Scientist: The target is a cytochrome b5 heme-binding domain-containing protein from Pleosporales: MSTLKQGEVTLTDSELALYNGADPSKPIYLALNGTIYDVSISPTTYGPGGSYHFFAGKDAARAFLTGCFAEDSVPDLRGVEQMFIPVDPEEKAGLTPQEREMEMEKARKRKPLTKGELKNRHAQELKSARKQMVAGLEGWHMLFRGDKGKPYRRVGYVKREPGWVDKMPKRGLCEQAEKGRPVRKYD

The starting design is a 64-residue minibinder: DERKKMKKELEELYKKVKKPGYKPNADDFKKLNDLVTKYGNADDKQFRMIRELRFIIIKAILLQ

Predicted starting complex, target first:
């Protein structure tokens, strides 16, 4: 049958999965945070056997932020802001014992923060982290809507029930994202 | 020093992918992920470089 030519589409996640390139009579779609893009111009990339076929037919917004495409090929963004929030040296994954002690010594030379100061710092860090999440996603949206020279284009939106994310299991940051968090500076 | 060696590898990958006309290599993305897992990003410069590298490599693959 003919493919859709114009107008916006609205697809559930199950319907979106049918646009993964397996059916040559259908375009190849992917979604990013609920927005559906047509990527059919790149069938060797997204079609069956392509290096990035696993993006086709799904919304992997979380993975575009965390980089963990095996674990995070889901649209659930809860907790991703943590990857932009600094980690105290005593808790930072991937430091050698020598590096950890050096950073902890710098921290010990600082006056401890009050409860109010800690709360304010956390609020400021969270605000900054959310800005970085939005900016990260916008970079990918710009690419997929055609702003970077390839004729990808937005074609519609994923249909989801209100509160859909609350029905998903909570998940923590994948190992790569956790190890990539910045170390808190103590000046 | 193992961390200095891994930092150098990250910077070399960064120079490779920043060259005009960069042709995507699936192994470059795998190497970046392996470096992040092994190395553990410890400062702001490395953090920005890792995120920019992900964007550049994935973008190059998606624009093929």

How does it sit?

Colleague: All structures and binding changes here are computed, with no measurement to confirm them. The binder's third helix makes most of the contact. Its Leu62 nestles among target Tyr46, Phe55, Phe64, Trp140, Leu143 and Phe144, while its own Phe55 and Ile58 lie against target Trp140. The second helix and following loop reach target Gln176, Lys179 and Gly180. This design is our initial reference.

Scientist: What happens with p.Arg3Met, p.Ala42Lys and p.Phe47Tyr, in the binder's first helix, a loop and the third helix?

Colleague: Predicted affinity is about unchanged, so the reference stays. Methionine cannot keep Arg3's salt bridge to target Glu99. Ala42 only grazes the target, and Phe47 rests on target Phe84, Gly180 and Pro182. The mutant has no reliable placement, so contacts cannot explain the tie.

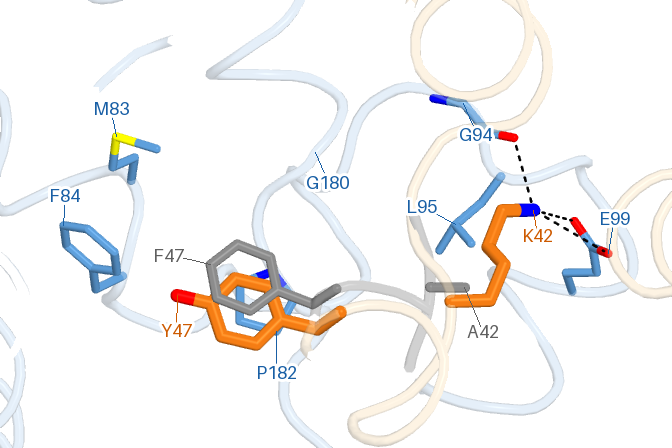
Binder p.Phe47Tyr and p.Ala42Lys, with old side chains gray, new ones orange, and target residues including Phe84, Gly180 and Pro182 blue. Throughout, dashed lines are the polar contacts of just the one model drawn; the description keeps to bonds found in a majority of the models.

Scientist: And p.Asn41Leu in that loop, with p.Phe55Ala and p.Leu62Tyr in the third helix?

Colleague: That mutant is predicted to bind more weakly, and its position is uncertain. Binder Asn41 hydrogen-bonds to the backbone of target Gly180, which leucine's side chain cannot do. Alanine removes a ring from target Trp140, and tyrosine brings a hydroxyl to a greasy pocket. Any of these could be responsible.

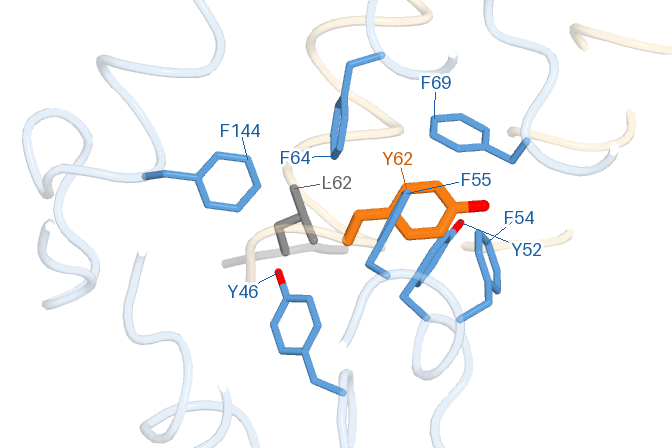
Binder p.Leu62Tyr, laid onto the earlier pose, with target Tyr46, Phe64 and Phe144.

Scientist: What about p.Ala26Asp in the second helix and p.Arg54Lys in the third?

Colleague: Predicted affinity rises, and both mutations enter the reference. Binder Ala26 has no steady contact, whereas aspartate brushes target Tyr52. Arg54 grazes target Thr66, Gly67 and Gln176, and lysine only Gln176. Elsewhere, binder Leu62 trades target Phe55 for Tyr52, and hydrogen bonds to target Lys179 and Gly180 disappear. These changes do not clearly explain the gain or single out either mutation.

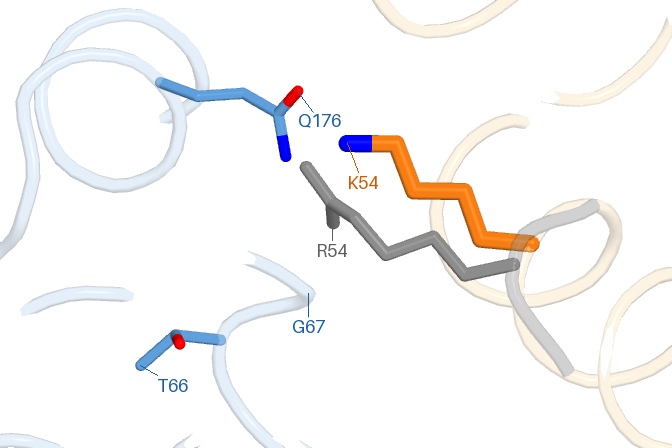
Binder p.Arg54Lys with target Thr66, Gly67 and Gln176.

Scientist: How does p.Arg51Lys, in the third helix, fare?

Colleague: It underperforms in silico. Binder Arg51 lies against target Phe84, and the lysine mutant cannot be placed with confidence. Both residues are positive, so the reach or flat guanidinium group of arginine may matter more than charge.

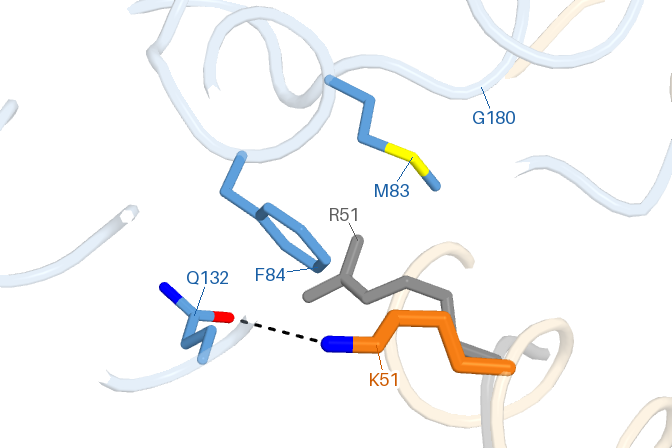
Binder p.Arg51Lys with target Met83, Phe84, Gln132 and Gly180.

Scientist: In the same helix, what do p.Phe55Met and p.Ile61Pro do?

Colleague: Predicted affinity falls sharply, and no dependable pose emerges. Binder Phe55 covers target Gly139 and Trp140, and Ile61 leans on target Tyr52. Proline lacks the amide hydrogen a helix needs and could distort the segment carrying Leu62, though losing the ring may also contribute.

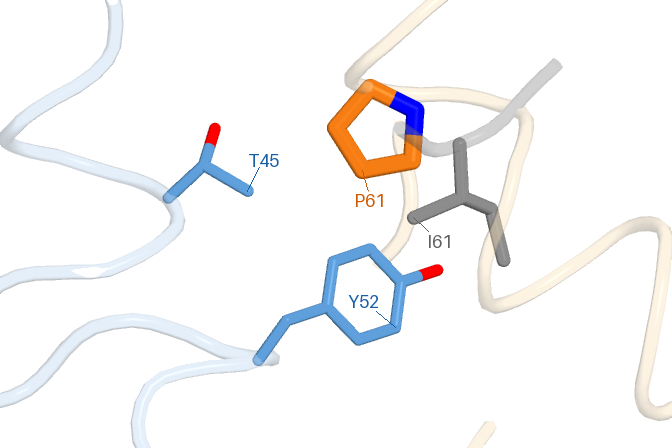
Binder p.Ile61Pro with target Thr45 and Tyr52.

Scientist: Suppose second-helix p.Asn33Thr comes with p.Phe55Trp and p.Leu62Arg?

Colleague: The mutant comes out far behind in the prediction, with its placement unresolved. Binder Asn33 touches target Gln176, and tryptophan adds bulk beside target Trp140. Arginine replaces a leucine surrounded by target Tyr46, Tyr52, Trp140 and Leu143. Burying a charge there is probably costly, but that mutation is not isolated.

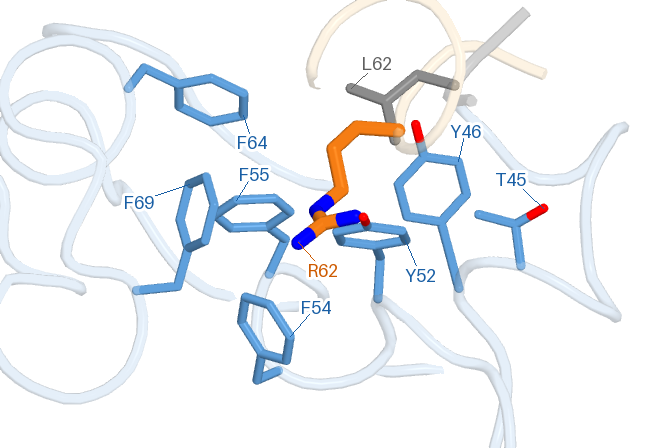
Binder p.Leu62Arg, laid onto the earlier pose, with target Tyr46, Tyr52 and Phe64.

Scientist: And p.Lys54Tyr, p.Phe55Leu and p.Ile58Phe, all in the third helix?

Colleague: Together they are predicted to be harmful. Binder Lys54 only skims target Gln176, but Phe55 and Ile58 share target Trp140, and Ile58 also meets target Phe69. New rings at 54 and 58 might crowd this surface, although there is no trustworthy pose to show it.

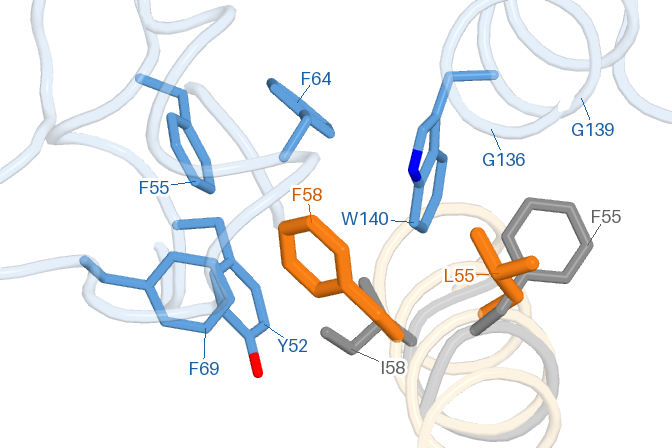
Binder p.Ile58Phe and p.Phe55Leu with target Phe69, Gly139 and Trp140.

Scientist: What does p.Leu62Phe do alone?

Colleague: It is predicted to bind much more tightly and joins the reference. Like leucine, the ring contacts target Tyr46 and Leu143, and the backbone hydrogen bond to target Tyr152 persists. It gives up target Tyr52 and Trp140 but packs against target Leu30, Phe55, Phe144 and Tyr152. A larger, flat, nonpolar side chain seems to suit this aromatic pocket. The whole binder also shifts, and its Asp26 gains a hydrogen bond to target Ser51, so the benefit may extend beyond the pocket.

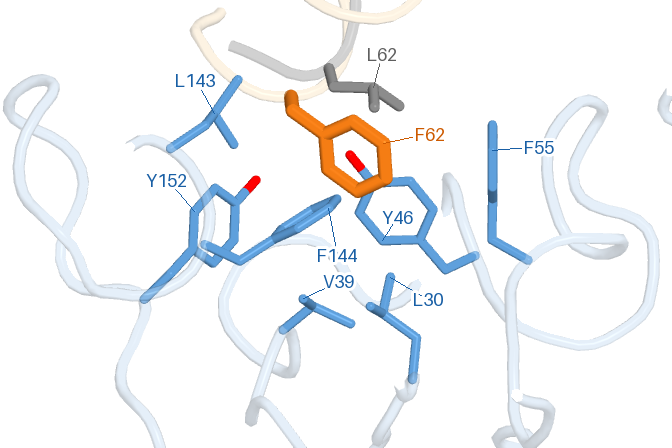
Binder p.Leu62Phe with target Leu30, Tyr46, Phe55, Phe144 and Tyr152.

Scientist: How about p.Arg3His with p.Phe62Tyr?

Colleague: This pair underperforms badly in silico, and where it sits is unclear. Histidine, shorter and mostly neutral, is unlikely to keep the salt bridge to target Glu99. Tyrosine adds a hydroxyl near target Leu30 and Phe144, where it may lack room or a partner. Both mutants with binder Tyr62 come out behind, but each carries other mutations.

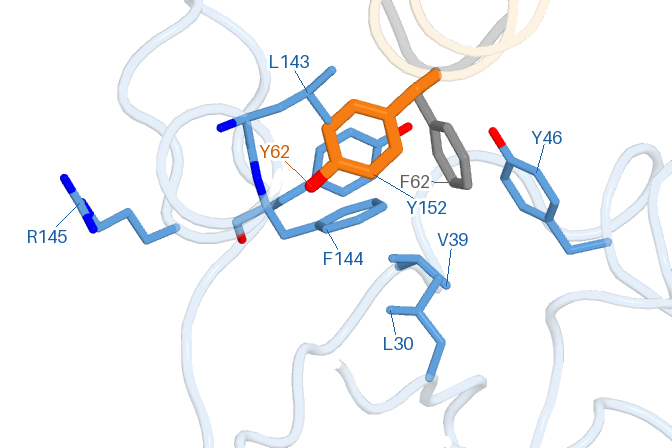
Binder p.Phe62Tyr, laid onto the earlier pose, with target Leu30, Phe144 and Tyr152.

Scientist: What is the prediction for p.Val36Lys, in the second helix?

Colleague: A steep fall in predicted affinity. Binder Val36 rests against target Gln176, and the mutant yields no convincing pose. A long, charged side chain may fit poorly there or disturb the packing of the binder's own helices.

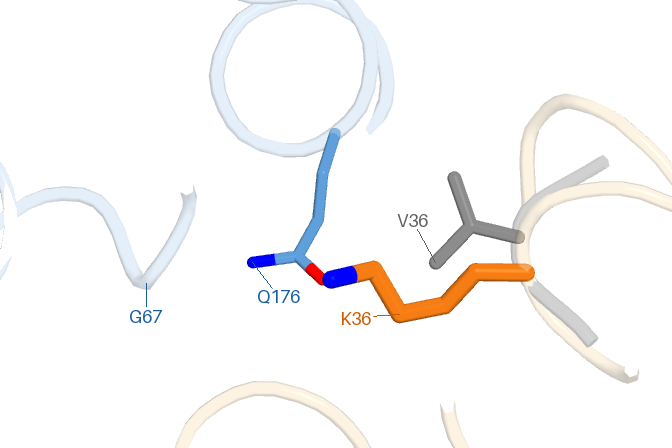
Binder p.Val36Lys, laid onto the earlier pose, with target Gly67 and Gln176.

Scientist: And p.Asp26Asn, third-helix p.Arg48Glu and p.Phe62Met together?

Colleague: They are predicted to be very harmful, and the complex is uncertain. Asparagine might preserve the hydrogen bond to target Ser51. Glutamate, however, cannot donate the one that binder Arg48 gives to the backbone of target Gly180, and methionine takes the ring out of the pocket. The blame cannot be divided.

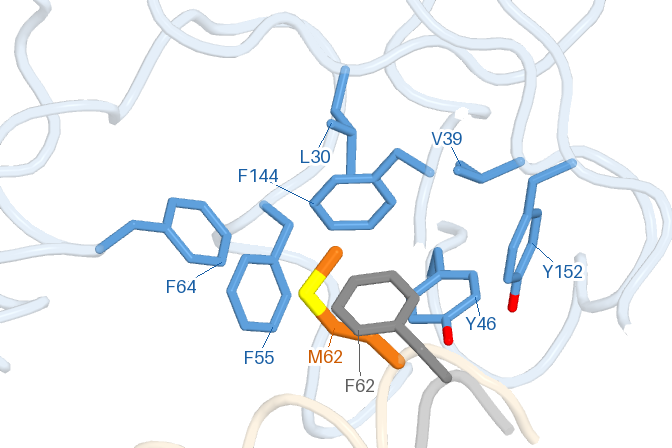
Binder p.Phe62Met, laid onto the earlier pose, with target Leu30, Tyr46 and Phe144.

Scientist: What about p.Arg48Asn by itself?

Colleague: It is predicted to bind far more weakly. Arginine both packs against target Gly180 and hydrogen-bonds to its backbone, while asparagine hardly reaches it. Binder Leu63 also loses contact with target Lys148. Position 48 appears to need a long hydrogen-bond donor, which is consistent with the glutamate mutant.

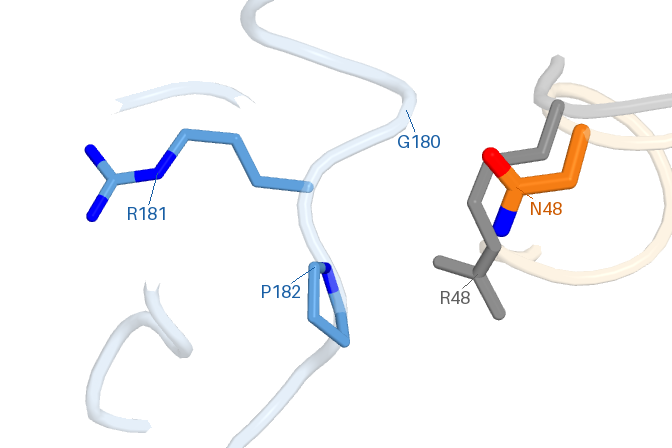
Binder p.Arg48Asn with target Gly180, Arg181 and Pro182.

Scientist: How do p.Phe55Ile, p.Phe62Leu and p.Leu63Ala, all in the third helix, compare?

Colleague: They are predicted to be roughly harmless, and the reference stays. Binder Phe55 now spans target Phe64, Leu65, Gly67, Phe69 and Trp140, of which isoleucine keeps only Trp140. Leu62 still occupies the pocket but misses target Leu30. Ala63 only brushes target Leu143 and Lys148, where leucine packs. A new hydrogen bond from binder Asp44 to the backbone of target Val183 may compensate, but the tie is not well explained.

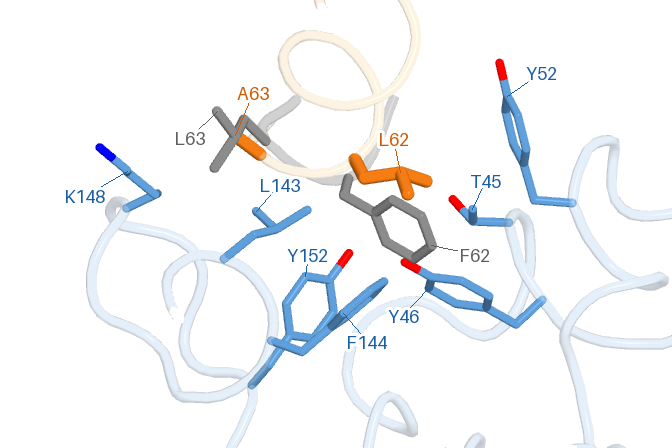
Binder p.Phe62Leu and p.Leu63Ala with target Tyr46, Leu143, Phe144 and Lys148.

Scientist: And p.Phe47Tyr, p.Ile58Ala and p.Leu63Ala?

Colleague: This mutant outperforms in silico and becomes the reference. Binder Tyr47 keeps phenylalanine's contact with target Lys179 and adds Gln176, polar neighbors that may suit a hydroxyl. Ala58 retains target Phe69 but leaves target Phe55 and Trp140, and Ala63 again makes only light contact. Binder Phe62 gains target Thr45 and Tyr52, and the bond from Asp44 to target Val183 appears again. Smaller side chains may let the helix settle differently, though no single mutation can take the credit.

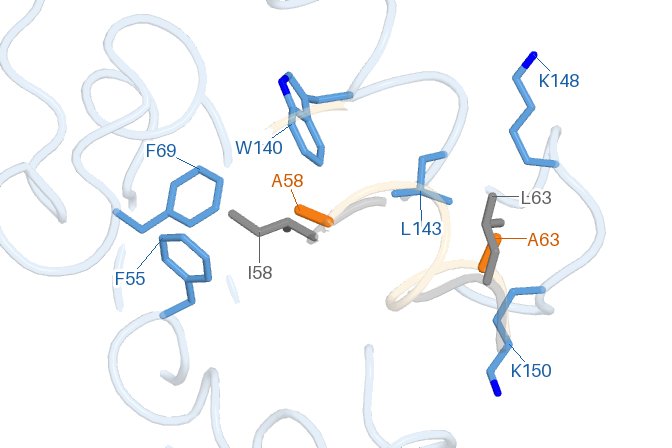
Binder p.Ile58Ala and p.Leu63Ala with target Phe69, Trp140, Leu143 and Lys148.

Scientist: What happens with p.Val36His, p.Lys54Ser and third-helix p.Lys59Val?

Colleague: Predicted affinity falls a long way, leaving no credible pose. Binder Lys54 now hydrogen-bonds to target Gln176 and the backbone of Gly67, probably beyond serine's reach. Valine shortens the side chain lying on target Trp140. Val36 only grazes target Gln176, but histidine, like lysine, is larger and more polar. Each could contribute.

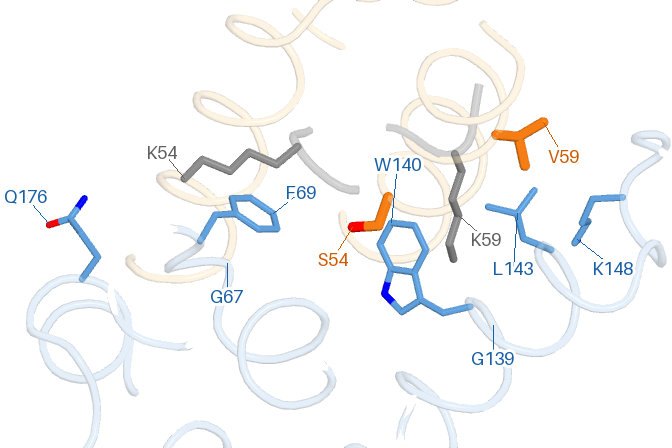
Binder p.Lys59Val and p.Lys54Ser with target Gly67, Trp140 and Gln176.

Scientist: And p.Lys5Glu, in the first helix?

Colleague: It comes out behind in the prediction. Neither residue touches the target steadily, yet the binder shifts. Its Asp26 and Asp44 lose their hydrogen bonds to target Ser51 and Val183, while its Thr37 gains one to target Lys179. The charge reversal presumably acts indirectly, as local contacts offer no explanation.

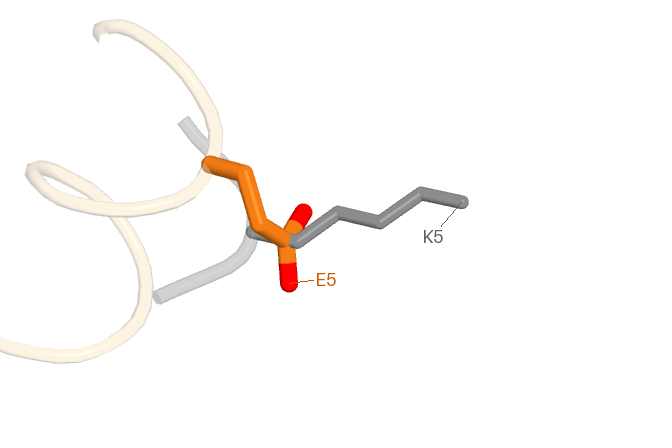
Binder p.Lys5Glu, with no target residue close enough to draw.

Scientist: Which design is best overall?

Colleague: The one carrying p.Ala26Asp, p.Phe47Tyr, p.Arg54Lys, p.Ile58Ala, p.Leu62Phe and p.Leu63Ala. It has a confidently modelled interface and is predicted to bind much more tightly than the starting design.

Its sequence is: DERKKMKKELEELYKKVKKPGYKPNDDDFKKLNDLVTKYGNADDKQYRMIRELKFIIAKAIFAQ

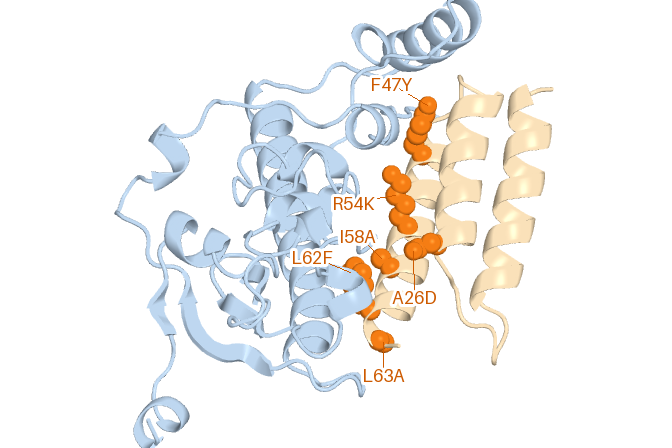
The final complex, with the target pale blue, the binder pale orange and side chains that differ from the start as orange spheres.

Scientist: So what does this target want from a binder?

Colleague: The predictions favor a nonpolar anchor at binder position 62, preferably phenylalanine, in the pocket formed by target Tyr46, Phe55, Leu143 and Phe144. Binder Phe55 covers the neighboring patch around target Phe69 and Trp140, although isoleucine is tolerated in one combination. Long, positive side chains suit the rest of that helix: Arg48 reaching target Gly180, Arg51 against target Thr66 and Met83, and, less certainly, Lys54 bridging target Gly67 and Gln176. Binder Asp26, Tyr47, Ala58 and Ala63 are favored only as parts of combinations.

The predictions argue against shortening binder Arg48 or Arg51, placing lysine at 36 or reversing the charge at 5. On evidence from combined mutations, they also discourage a charge or hydroxyl at 62 and proline in the binding helix.